# Reshaping a nanobody against a RelE/ParE family toxin

The patch of toxin that this nanobody covers is mostly loop: a run of prolines, glycines and hydrophobic residues, beside strands that display a tryptophan and an arginine. The target is a bacterial RelE/ParE family toxin from a type II toxin-antitoxin system.

Target sequence: MAYAISYAASAATTLRKLGQRTARRLREAIGKLARAPRPPGFIQLKGGAGEMRIWVGDHRVIYEILDGEPVIMVPRIGHRREVYR

Starting nanobody: QVQLQESGGGLVQPGGSLRLSCAASGSVSGIESIGWYRQPPGKQREWVATINSDGTTYYADSVKGRFAISRDNAKNTVYLQMNDLKPEDTAVYYCNAALRDDNSWGQGTQVTVSS

All structures and binding outcomes here come from computer prediction, with nothing measured at the bench. Residues are numbered sequentially along each chain, without an antibody numbering scheme. Replacements are always in the nanobody, and each variant is compared with the template, the best design up to that point.

## Y58R

Y58, in CDR2, lies against the toxin's Q44 and hydrogen bonds to it. With arginine here, the variant scores below the template. No reliable pose emerges, but a flexible, charged chain is probably a poor substitute for the flat ring.

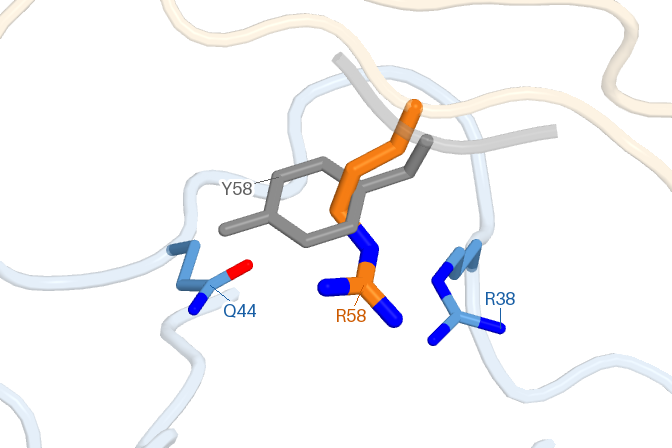
Y58R near the toxin's R38 and Q44, with the old side chain in gray, the new one in orange and target residues in blue. Only one of the repeated predictions is pictured each time, with dashes for its possible hydrogen bonds; the discussion ignores those that don't recur across predictions.

## S53T + N103L

S53, in CDR2, has no consistent contact with the target, while N103, in CDR3, rests on the toxin's G41. The pair scores below the template. The binder's placement becomes uncertain, and this variant alone cannot separate the two replacements.

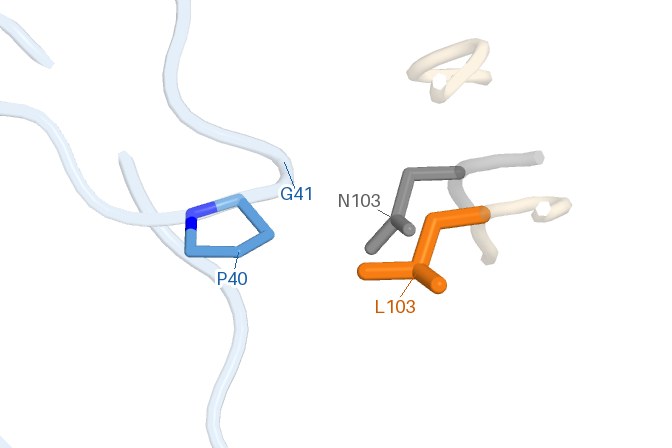
N103L beside the toxin's P40 and G41.

## E32L

In CDR1, E32 touches the toxin's I43 and forms a salt bridge with its R53. Leucine scores level with the template, which stays as it is. L32 keeps the I43 contact without the charge pair, so the salt bridge seems dispensable if a suitable hydrophobic side chain takes over.

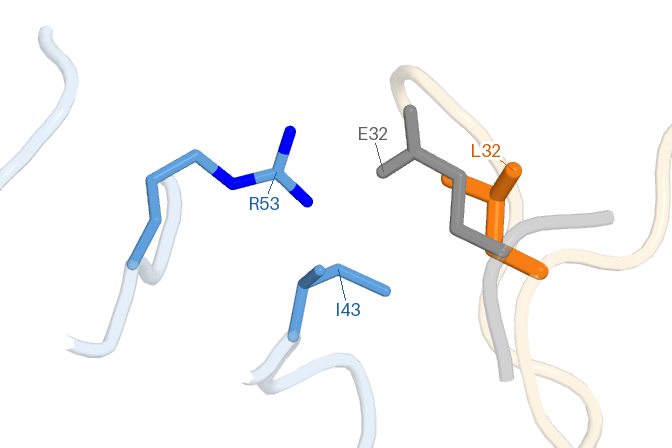
E32L with the toxin's I43 and R53.

## R100N + N103R

Both positions are in CDR3: the backbone of R100 hydrogen bonds to the toxin's W55, and N103 sits on its G41. Changed together, they score below the template. Without a dependable pose, the cause remains open.

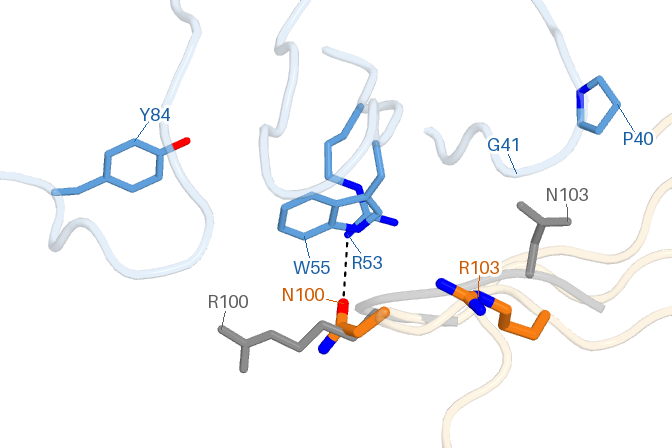
R100N + N103R among the toxin's P40, G41, R53, W55 and Y84.

## E32D

Aspartate keeps the charge of E32 but shortens the side chain that spans the toxin's I43 and R53. The result falls below the template, with no settled pose. Charge alone is evidently insufficient, and reach may matter.

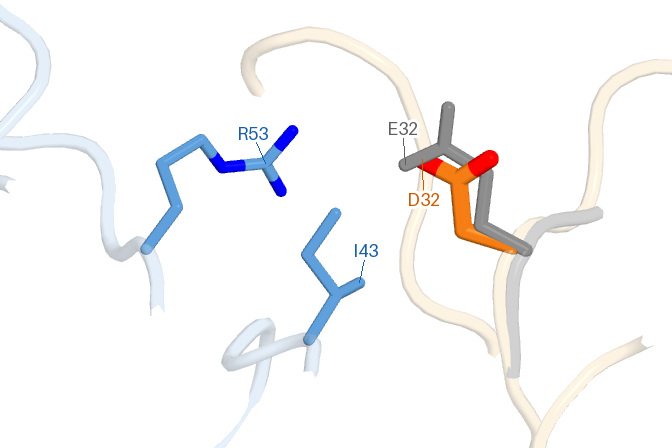
E32D laid onto the template's pose, by the toxin's I43 and R53.

## N103L

Here leucine alone replaces the asparagine lying on the toxin's G41. It scores below the template and cannot be placed reliably. N103L is therefore harmful even without S53T, perhaps because a branched side chain fits this stretch of backbone poorly.

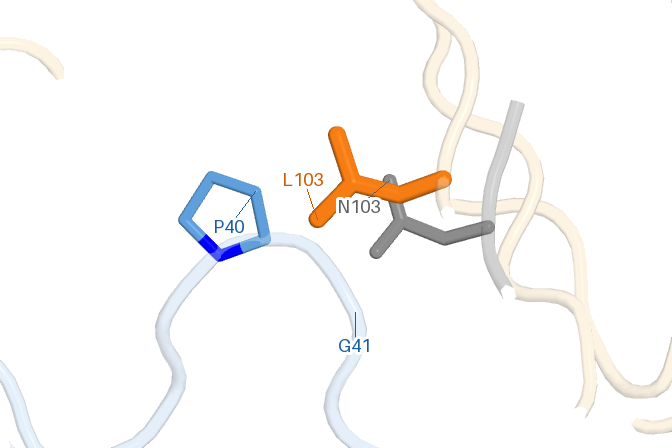
N103L next to the toxin's P40 and G41.

## E32G

Glycine removes the side chain with which E32 meets the toxin's I43 and R53. This variant comes in below the template, its pose unresolved. Since leucine is tolerated, the likelier problem is lost packing or a looser CDR1, rather than lost charge.

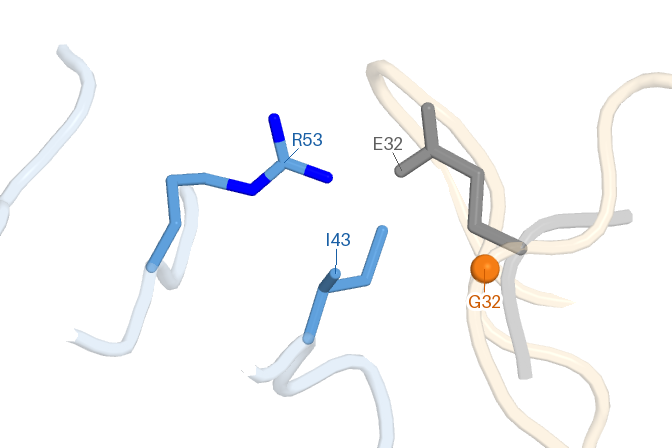
E32G facing the toxin's I43 and R53.

## D101R

D101, in CDR3, lies against the toxin's R80 and forms a salt bridge with it. Reversing the charge scores above the template, and D101R is carried forward. R101 contacts both W55 and R80 on the toxin, despite bringing two positive charges close. Arginine's long chain and flat tip suit aromatic rings, and that added packing plausibly outweighs the repulsion.

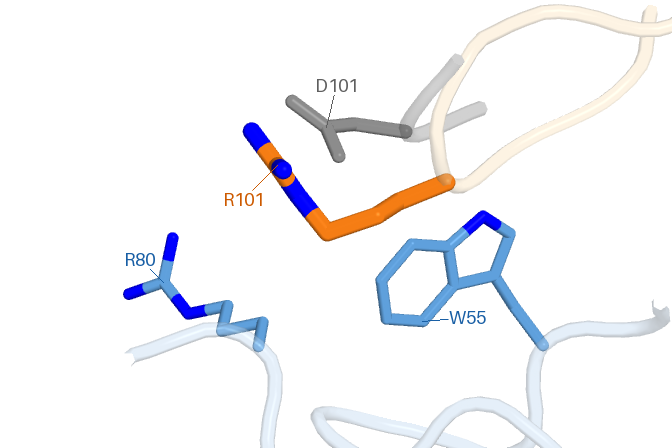
D101R with the toxin's W55 and R80.

## E32Y

Tyrosine puts a ring where E32 meets the toxin's I43 and R53. The variant scores far below the template and has no trustworthy pose. Taken together, the replacements here suggest a site sized for glutamate or leucine, with too little room for tyrosine.

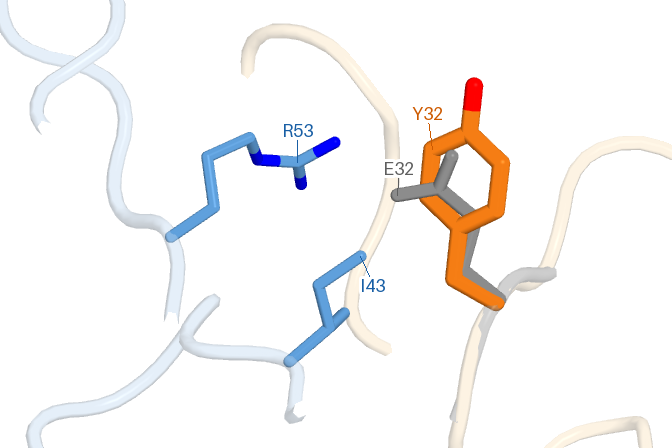
E32Y laid onto the template's pose, near the toxin's I43 and R53.

## N96Y

At the base of CDR3, N96 touches the toxin's P40 and hydrogen bonds to the backbone of its G41. Tyrosine lands far below the template. The complex is left uncertain, but a large ring would probably crowd the loop and forfeit that bond.

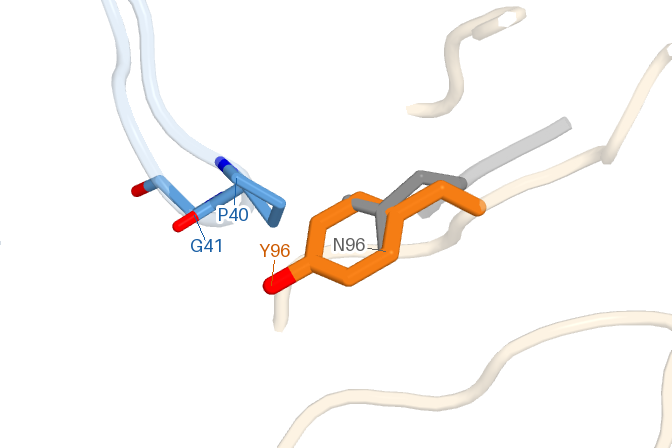
N96Y against the toxin's P40 and G41.

## S33P + R101Y

S33, in CDR1, hydrogen bonds to the backbone of the toxin's F42 in the starting design, and R101 contacts the toxin's W55 and R80. This combination scores far below the template, with no clear pose. Proline removes a hydroxyl and constrains the backbone, while tyrosine alters reach and charge, so either could be responsible.

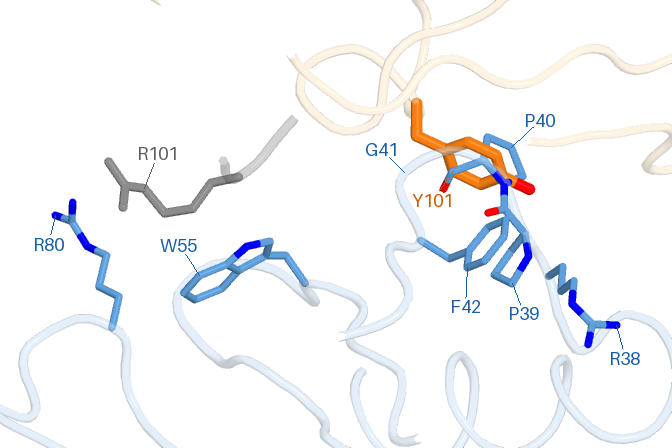
R101Y laid onto the template's pose, with the toxin's R38 to F42, W55 and R80.

## N103D

N103 now rests on both P40 and G41 of the toxin. Aspartate is almost the same shape, yet scores far below the template. No pose is dependable, though one likely cost is burying a negative charge against uncharged residues.

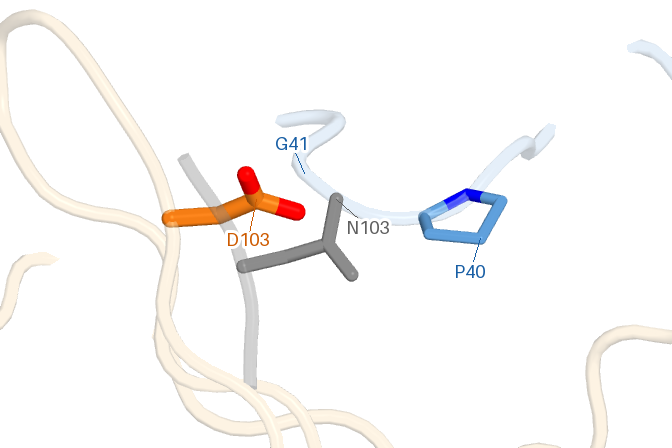
N103D over the toxin's P40 and G41.

## D54Y

D54, in CDR2, only grazes the toxin's K46. The tyrosine variant scores below the template. Y54 does settle against K46, and the binder's Y58 regains a hydrogen bond to the toxin's Q44, but framework residue W47 loses the toxin's F42. The peripheral gains may not repay the loss of that hydrophobic contact.

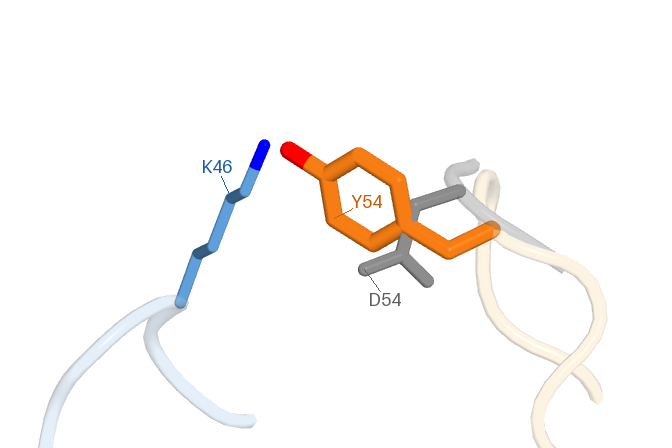
D54Y beside the toxin's K46.

## T50Q

T50, in CDR2, sits against the toxin's F42. Glutamine scores above the template and is kept. Q50 retains that contact and hydrogen bonds to the backbone of the toxin's F42 and Q44. Its longer, amide-tipped chain probably helps by reaching backbone groups that threonine cannot.

The surroundings shift too. The binder's S33 meets the toxin's I43, and R100 settles on the toxin's W55, near the like charge of R80. Framework residue Y37 loses its hydrogen bond to the toxin's R38 and its contact with P40.

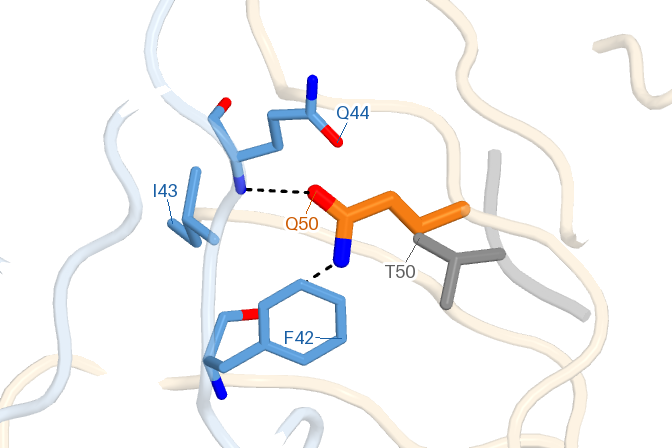
T50Q along the toxin's F42, I43 and Q44.

## R100E

R100 lies on the toxin's W55, hydrogen bonds to it through the backbone and sits near the toxin's R80. With glutamate, the design scores above the template, and R100E stays. E100 still touches W55 and forms a salt bridge with R80, so turning repulsion into attraction is the likely benefit. The backbone bond disappears, as do the contacts of the binder's E32 and N96 with the toxin's I43 and P40, respectively.

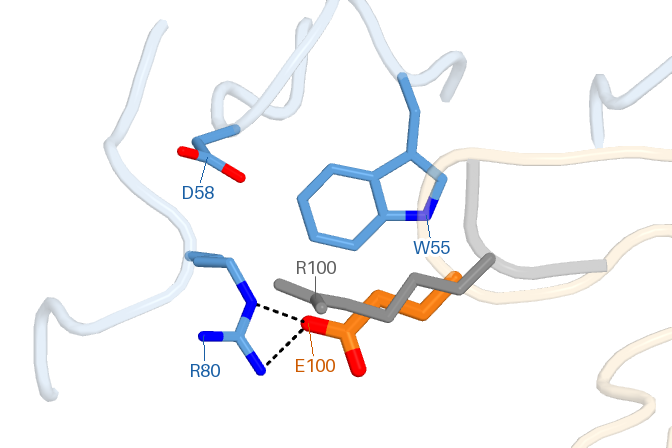
R100E near the toxin's W55, D58 and R80.

## Y58N

The binder's Y58 still leans on the toxin's Q44. Asparagine puts the variant below the template. N58 touches Q44 too, so the contacts offer little explanation, but the results for both arginine and asparagine suggest that the broad ring is useful.

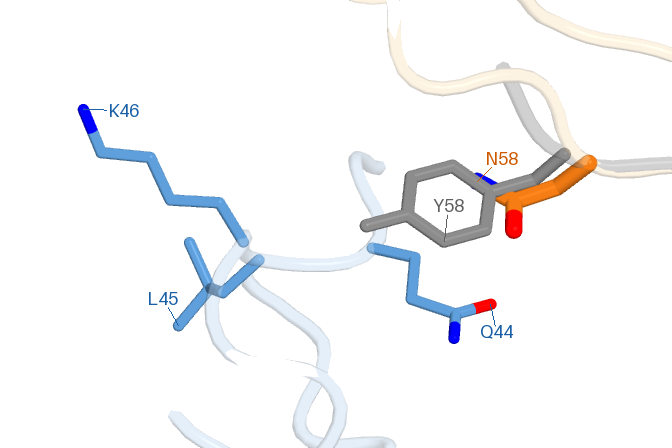
Y58N by the toxin's Q44, L45 and K46.

## T56R + N103Y

T56, in CDR2, just brushes the toxin's K46, while N103 covers its P40 and G41. The pair scores above the template, and both are adopted. R56 lies against K46, Y103 covers P40 and G41, and the binder's N96 recovers its P40 contact and its hydrogen bond to the G41 backbone. A flat ring may suit proline and glycine better than leucine or aspartate does, but neither replacement is tested alone, so neither can take the credit.

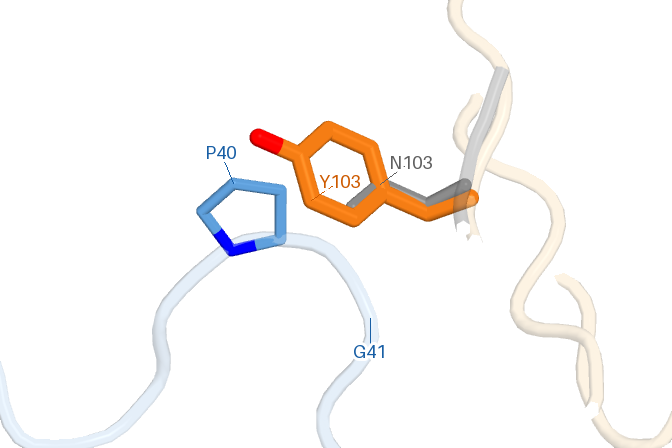
N103Y over the toxin's P40 and G41.

## S33Q + Y103E

S33 touches the toxin's I43, and Y103 lies across its P40 and G41. This variant scores far below the template and yields no reliable pose. An acid at position 103 echoes N103D, although glutamine could also crowd position 33.

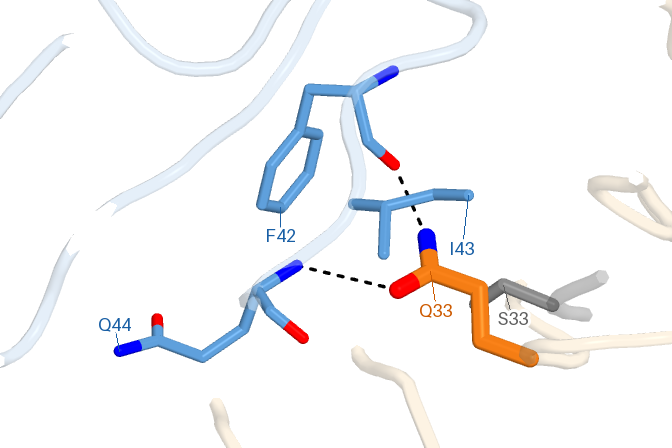
S33Q beside the toxin's F42, I43 and Q44.

## What this target wants

The best design carries T50Q + T56R + R100E + D101R + N103Y. It scores far above the start, with moderate confidence in its predicted interface.

Best design: QVQLQESGGGLVQPGGSLRLSCAASGSVSGIESIGWYRQPPGKQREWVAQINSDGRTYYADSVKGRFAISRDNAKNTVYLQMNDLKPEDTAVYYCNAALERDYSWGQGTQVTVSS

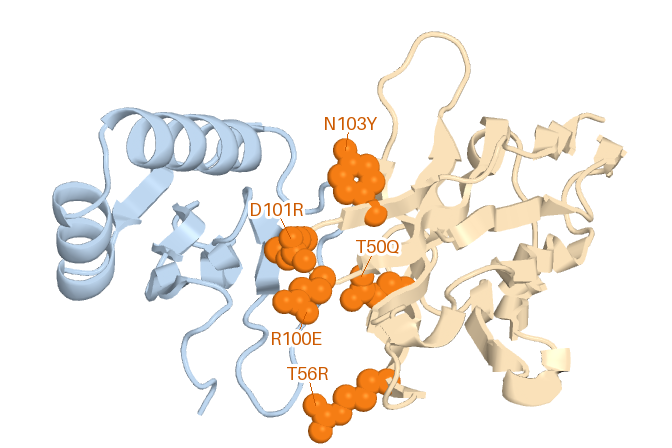
The whole final complex, with the toxin in pale blue, the nanobody in pale orange and side chains that differ from the start as orange spheres.

The predictions favor close coverage of the toxin's loop from R38 to Q44. The binder's framework residues Y37, W47 and W105 supply aromatic surfaces, while amides at Q50, N52 and N96 hydrogen bond to the loop's backbone. Tyrosine is preferred at binder position 58, and glutamate or leucine at 32. Y103 over the toxin's P40 and G41 is favored in combination with R56 against its K46.

At the toxin's W55, the predictions favor long side chains, E100 and R101. In the final model, R101 also touches the toxin's G57 and R80 and forms a salt bridge with its D58, whereas E100 no longer shows its bridge to R80.

The changes to avoid, by these predictions, are tyrosine at binder positions 32, 54 and 96, short side chains at 32, and leucine or an acid at 103. S33 is safest left small, though its replacements are tested only in pairs.